Engineer: The target is the bacterial transcriptional regulator MraZ: MPTKAGLPFLGHFPGVIDDKGRLSVPADYRHALPPESDGMVILTPGSSNFLNVFPLHRFNAVWEKADSDVLGFASSDSLARDTALLSEAAYRQFDSQGRITVPQSLLKAAGIGREVVFMGRWNHFVIWDARAFEEYRRTQALTPGDAWKRLIDQHPKA

The starting nanobody, numbered sequentially like the target, is: QVQLQESGGGLVQAGGSLRLSCAASGSVTNVLSNGWYRQAPGKQRELVAAILKGGSTIYANSVKGRFTISRDNAANTVYLQMNSLKPEDTAVYYCNVLLGLPEGRVALYWGQGTQVTVSS

Structure prediction before any mutation:
């Protein structure tokens, strides 16, 4: 389990975006941010109806592990890709009440309505459209019991 | 628009030191982070060091205790002091800057790179 650079982001929590685009981040997730983030996060669109939310220090590391072609630093088509990715990113800082304001353009681009679900992904978290999250759980996710059972397969004769 | 100019690279003997500089010009406001990355031939780019808006620093494990990142806000310049250099530190070193723009948008700018060569 993590012992430095904050606690992991785990579980899922409901949320509601207000008329001004503000969203209260769960206390567990606010407390999981390491001091190095200075309360700043970077929001980027996900591959589906969700937004990625990276603590600032994790966003710097994103460029370390990416294929150099994706980052565009080796003079390939990746430069155009990097530019497009950054045009969709936004930085936010928690306000005094633990809220972030999610840009309307990102909500629209990701198809996210007012009801959302926060979901942890260990070193960052995501904000799902609530209906899309329920559909994902129904069609593609396993129950915890079924997931554990598959992990510890107890069929010696397959 | 922001342009980054790296300097301070070159050839140095193992055990020696170099200081890289990355000077930013143009509309430099609201710096969220500055980073130094390196890429050796045939290797993936790796983060070497970063300094965040609040002053917090991050280092790759391979350089901790030997390299120090710092920033002069008045000069819009970030530095990488590299001590106890090893042949494994040979790479092209790139700096970047992540700016916060109005309405929470961001912009990322990269330098052209500077070669560091450490001979045995």
């Amino acid at each position: 389990m993590p012992t430095k650079a904050g606690l992991p982001f785990l579980g899922h929590f409901p949320g509601v975006i207000d008329d001004k685009g503000r969203l209260s981040v769960p206390a567990d997730y606010r407390h999981a941010l390491p001091p190095e983030s200075d309360g700043m996060v970077i929001l980027t669109p996900g591959s589906s109806n969700f937004l990625n939310v990276f603590p600032l220090h994790r966003f710097n590391a994103v460029w370390e592990k990416a294929d150099s072609d994706v980052l565009g630093f080796a003079s390939s088509d990746s430069l155009a890709r990097d530019t497009a990715l950054l045009s969709e990113a936004a930085y936010r800082q928690f306000d005094s009440q633990g809220r972030i304001t999610v840009p309307q353009s990102l909500l629209k681009a990701a198809g996210i309505g007012r009801e959302v679900v926060f979901m942890g992904r260990w070193n960052h978290f995501v904000i799902w459209d609530a209906r899309a999250f329920e559909e994902y759980r129904r069609t593609q996710a396993l129950t915890p019991g079924d997931a554990w059972k598959r992990l510890i397969d107890q069929h010696p004769k397959a | 628009q922001v342009q980054l100019q790296e300097s301070g690279g070159g050839l140095v003997q193992a055990g020696g030191s170099l200081r890289l500089s990355c000077a930013a010009s143009g509309s430099v406001t609201n710096v969220l982070s500055n980073g130094w990355y390196r890429q050796a031939p045939g290797k993936q780019r790796e983060l070497v060091a970063a300094i965040l808006k609040g002053g917090s620093t991050i280092y790759a494990n391979s350089v901790k205790g030997r390299f120090t990142i710092s920033r002069d806000n008045a000069a819009n310049t970030v530095y990488l002091q590299m001590n106890s250099l090893k042949p494994e530190d040979t790479a092209v070193y790139y700096c970047n800057v992540l700016l916060g723009l109005p309405e929470g948008r961001v912009a990322l700018y990269w330098g052209q790179g500077t070669q560091v060569t450490v001979s045995s």

Analyst: Every structure and binding outcome here comes from computation rather than experiment.

Engineer: Will E103D with L108R, both in the binder's CDR3, let it engage the target more strongly?

Analyst: No, far less strongly by prediction, with no reliable pose. Binder E103 only grazes target R92, whereas L108 rests on target W63 and L86. A charge in that greasy patch may be the problem, but the two substitutions aren't separated.

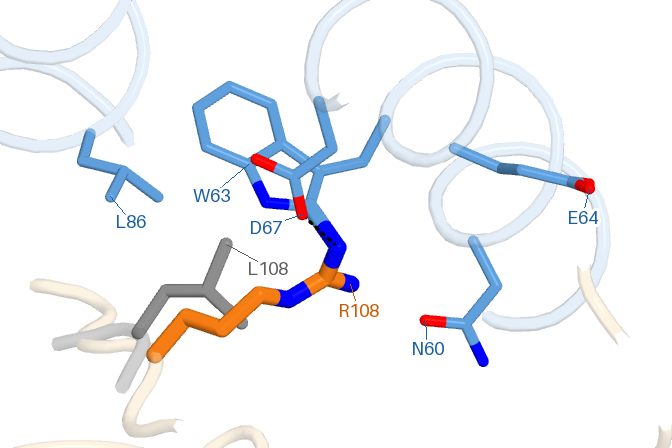
L108R near target W63 and L86, with the old side chain gray, the new one orange and target residues blue. The close-ups each come from a single predicted structure, whose polar contacts are dashed; a bond that most other predictions lack is treated as absent in the text.

Engineer: Does S56Y in CDR2 do anything to binding?

Analyst: Yes, it strengthens predicted binding and becomes the current lead. Serine touches only target E36, while tyrosine also reaches P34 and H57, although binder L52 loses its E36 contact. The broad ring probably covers proline and histidine surfaces that serine is too short to reach.

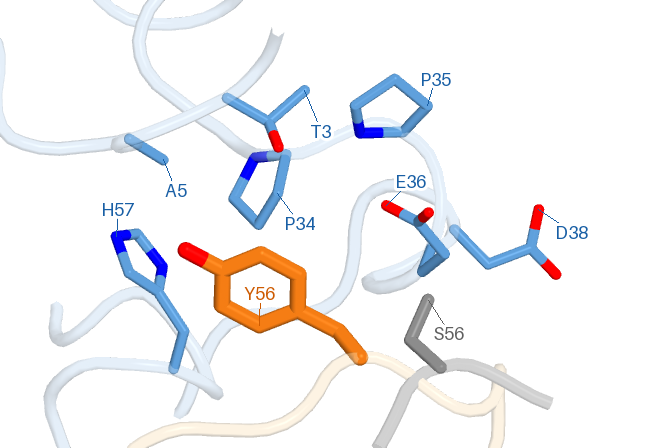
S56Y beside target P34, E36 and H57.

Engineer: With G100L in CDR3, would the binder hold on more firmly?

Analyst: No, the prediction is far less firmly, and no dependable pose emerges. Glycine hardly meets target Y91, so lost contact explains little. The loop may need glycine's backbone freedom or its small size.

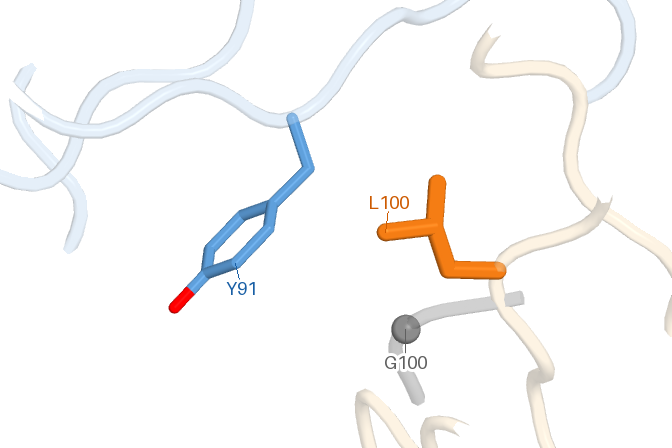
G100L near target Y91.

Engineer: What is the impact of L108W alone?

Analyst: Predicted binding strength decreases. In the current lead, leucine lies against target W63, and tryptophan adds F59 and L86. However, binder L47 loses its backbone hydrogen bond to target E64, and binder K53 leaves target M40. The bulky ring seems to gain local contact at the expense of fit elsewhere.

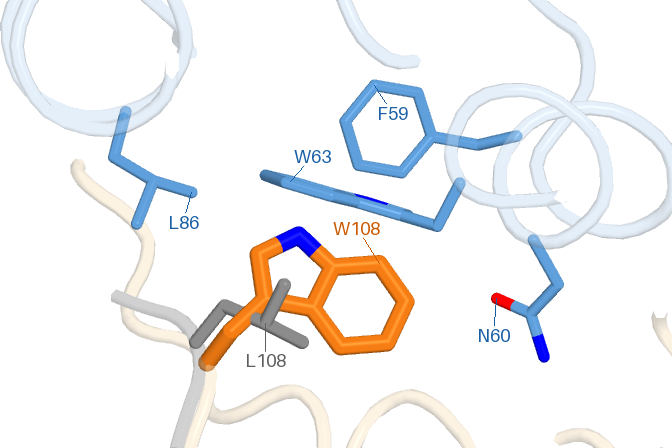
L108W among target F59, W63 and L86.

Engineer: Any binding benefit from K53M with I58H in CDR2?

Analyst: No predicted benefit and no harm, so neither is kept. Lysine sits against target M40, which methionine merely brushes, and histidine fails to keep isoleucine's contact with target H57. This suggests that neither contact is critical.

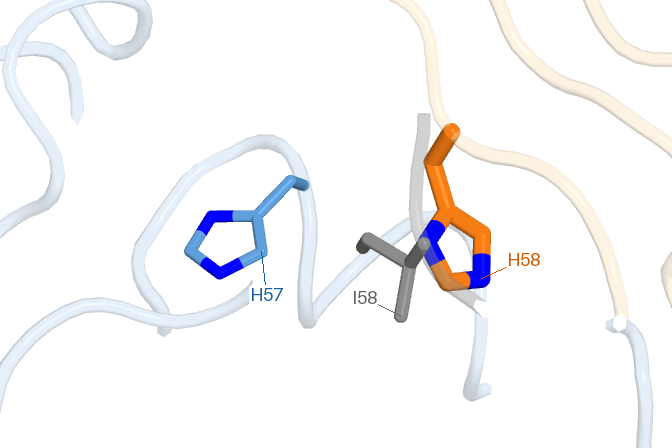
I58H near target H57.

Engineer: Is the variant with A50I in CDR2 and G104F in CDR3 worse than the current lead?

Analyst: Yes, it is predicted to be far worse, without a trustworthy pose. Alanine fits against target N60, and glycine makes a backbone-to-backbone hydrogen bond with target Y91. Isoleucine might crowd N60, but both substitutions add bulk and either could be responsible.

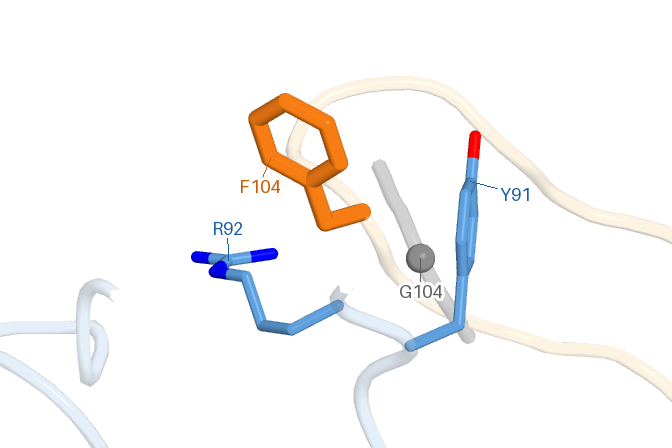
G104F beside target Y91 and R92.

Engineer: Will Y56G with G100Y give stronger engagement in the next step?

Analyst: No, far weaker in the prediction, which finds no convincing pose. The binder gives up the ring covering target P34, E36 and H57, and again loses the glycine near target Y91. Both are plausible causes.

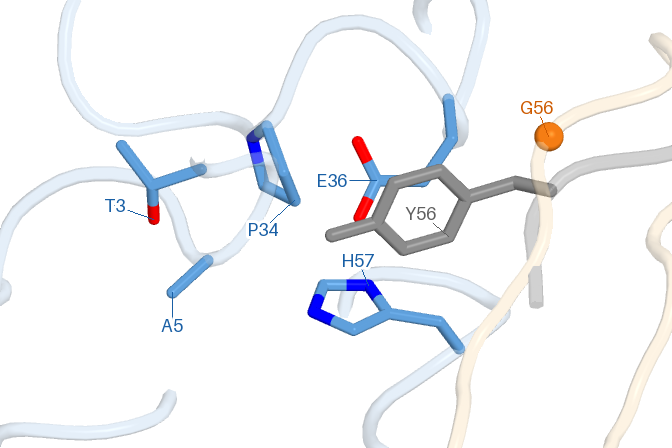
Y56G near target P34, E36 and H57.

Engineer: Does L52V in CDR2, with L98P in CDR3, change binding at all?

Analyst: Yes, it greatly weakens predicted binding and leaves the pose uncertain. Binder L52 nestles against target L56 and H57, and binder L98 against target F59. Valine has less reach and proline constrains the backbone, so either could undo a nonpolar contact.

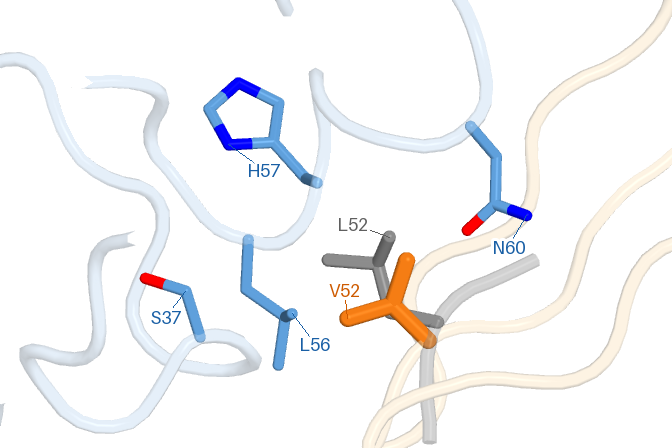
L52V near target S37, L56, H57 and N60.

Engineer: Would L52F with E103Y give a firmer hold?

Analyst: No, a far looser one is predicted. Phenylalanine keeps target L56 and H57 and adds N60, while tyrosine, like glutamate, just skims target R92. Binder L47 and A50 both lose N60, and L47 loses its backbone bond to target E64. The ring at 52 may displace its neighbours, though E103Y could contribute.

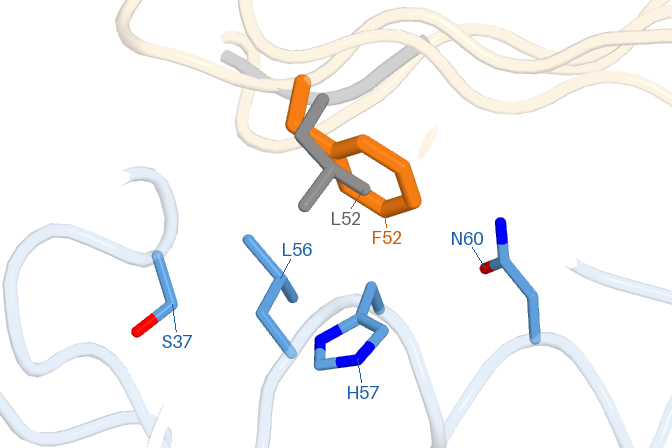
L52F among target S37, L56, H57 and N60.

Engineer: How do G104Y and L108I together affect binding strength?

Analyst: Predicted strength increases, and both enter the current lead. Tyrosine keeps the backbone bond to target Y91 and adds packing against Y91 and R92. Isoleucine touches target L86 as well as W63. Binder W110 gains a hydrogen bond to target D82, while binder K53 loses target M40. Neither substitution earns the credit alone, but a ring can evidently fit at 104, which casts more suspicion on A50I in the earlier pair.

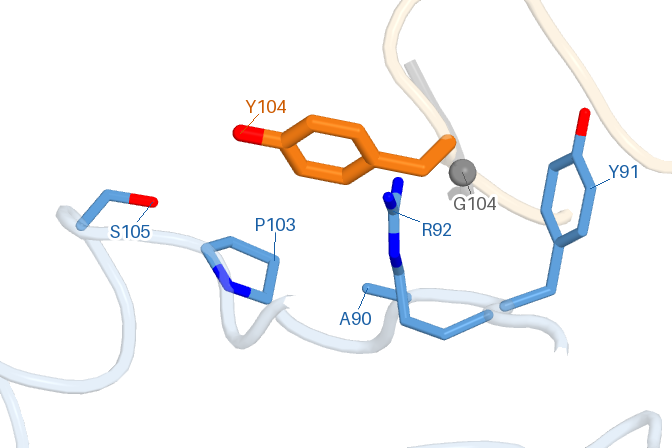
G104Y beside target A90, Y91 and R92.

Engineer: Any benefit from R105Y, next along CDR3?

Analyst: None, it's a large predicted liability. Arginine lightly touches target A89 and Y91, and tyrosine does likewise while also brushing S87. Binder W110 loses its contact with target F73. These small shifts don't explain so large a drop.

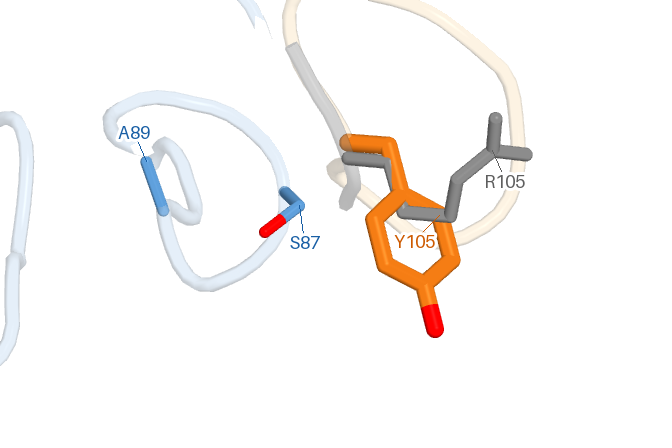
R105Y near target S87 and A89.

Engineer: Is the G100D variant worse than the current lead?

Analyst: Yes, far worse by prediction, with no settled pose. Aspartate replaces the glycine at the edge of target Y91. Since charged and nonpolar replacements both fare badly, loop shape or space probably matters more here than side-chain chemistry.

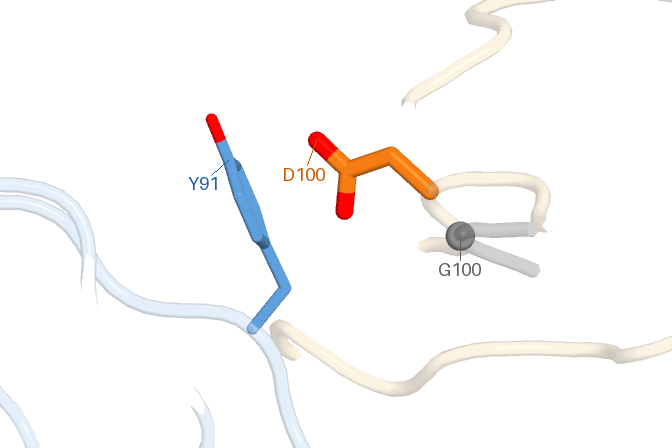
G100D near target Y91.

Engineer: Will L52I let the binder engage more strongly?

Analyst: Yes, more strongly in the prediction, and it joins the current lead. Both side chains lie against target S37, L56 and H57, so the contacts don't explain the gain. Isoleucine branches nearer the backbone at the same size, which may suit this spot better.

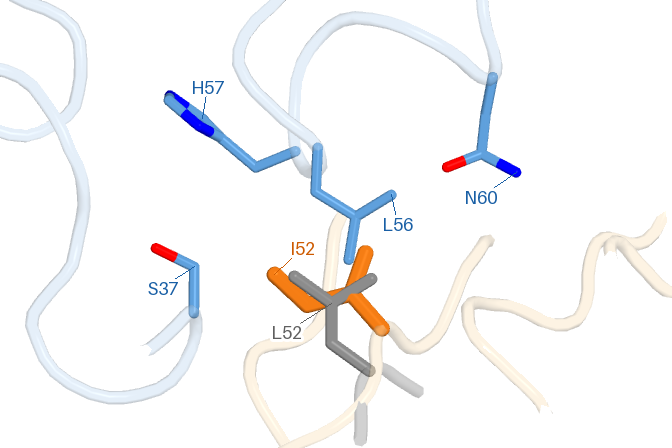
L52I among target S37, L56, H57 and N60.

Engineer: Does A50Q with Y56H do anything to binding?

Analyst: Yes, it sharply weakens modelled binding, and the pose moves. Glutamine only grazes target H57 and N60, losing alanine's close fit against N60. Histidine hydrogen-bonds to the backbone of target P35 and touches P35 and E36, but gives up tyrosine's contacts with A5, P34 and H57.

Binder S33 loses its hydrogen bond to target N60, and binder R45 its bond to the W63 backbone. Binder Y37 trades its bond to the N60 backbone for another to that residue. The new bonds apparently cannot make up for the disruption, whichever substitution causes it.

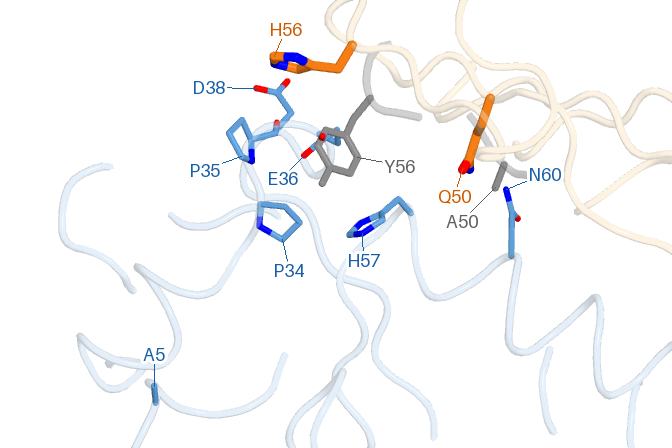
Y56H and A50Q near target P34, P35, E36, H57 and N60.

Engineer: Would G100L give a firmer hold on the current lead as it now stands?

Analyst: No, the predicted hold is again far weaker, with no credible pose. Glycine still makes only slight contact with target Y91, and the substitutions adopted since don't appear to make room for leucine.

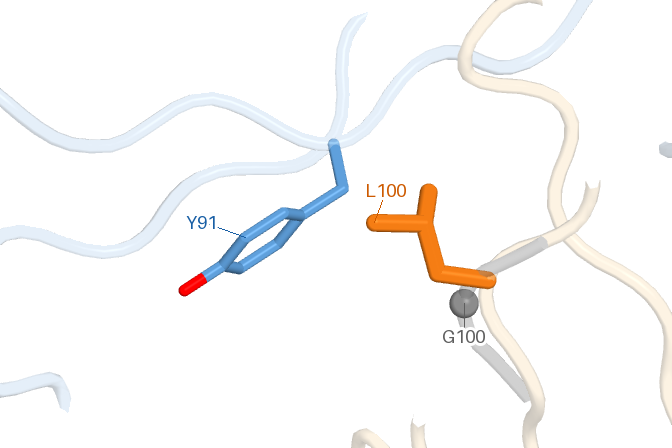
G100L close to target Y91.

Engineer: What is the impact of G54H in CDR2?

Analyst: Computed binding strength decreases greatly. Glycine just reaches target E36, and histidine adds only a faint contact with D38. The binder shifts, with its V106 leaving target L86 and its W110 losing the bond to target D82. A side chain here may alter the CDR2 turn and unseat distant contacts.

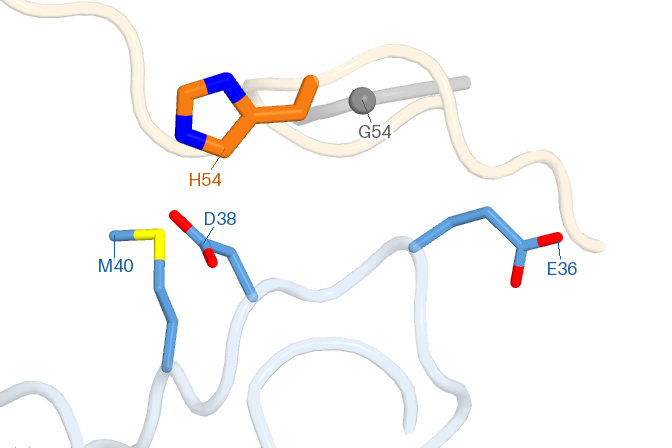
G54H near target E36, D38 and M40.

Engineer: Any benefit from V106E in CDR3?

Analyst: None, it's a severe predicted liability, and no pose is reliable. Valine sits among target L86, A89 and Y91. Burying a carboxylate in this largely nonpolar site would probably cost its interactions with water and return little.

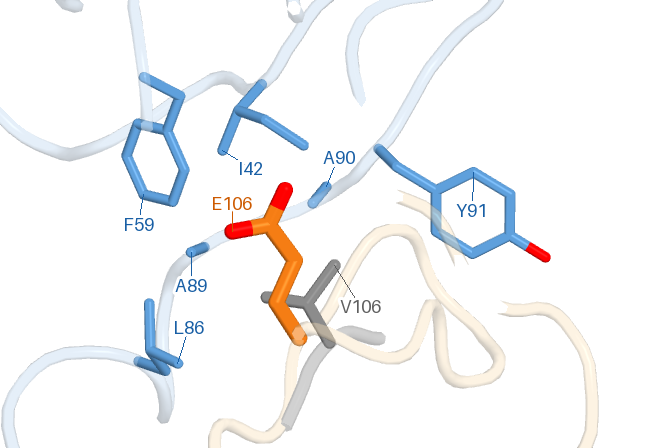
V106E laid onto the earlier design's pose, among target L86, A89 and Y91.

Engineer: Which design comes out best overall?

Analyst: The one carrying L52I, S56Y, G104Y and L108I. It is predicted to bind far better than the start, with a confidently modelled interface.

Its sequence is: QVQLQESGGGLVQAGGSLRLSCAASGSVTNVLSNGWYRQAPGKQRELVAAIIKGGYTIYANSVKGRFTISRDNAANTVYLQMNSLKPEDTAVYYCNVLLGLPEYRVAIYWGQGTQVTVSS

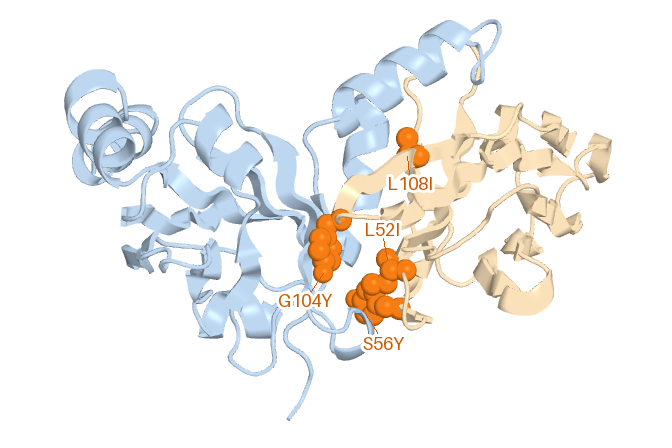
The final complex, with the target pale blue, the binder pale orange and side chains that differ from the start as orange spheres.

Engineer: So what does this target want from a binder?

Analyst: The predictions favor medium-sized nonpolar side chains on its greasy surfaces: binder I52 against target L56 and H57, L98 against F59, V106 against L86, A89 and Y91, and I108 against W63 and L86. They favor tyrosine at binder 56, covering target P34, E36 and H57. Tyrosine also suits 104, against target Y91 and R92, though its gain is shared with L108I.

Hydrogen bonds complete the modelled interface. Binder N30 and the backbone of 104 meet target Y91, binder S33 and Y37 meet N60, and binder W110 meets D82. The binder's framework residues Q44, R45 and L47 bond to the target around W63, E64 and A66.

The predictions argue for keeping the binder's G54, G100 and R105, despite their light contacts, and against a negative charge at 106 or tryptophan at 108. Less certainly, because the evidence comes from paired substitutions, they favor keeping A50 small and avoiding a ring at 52, proline at 98 or arginine at 108.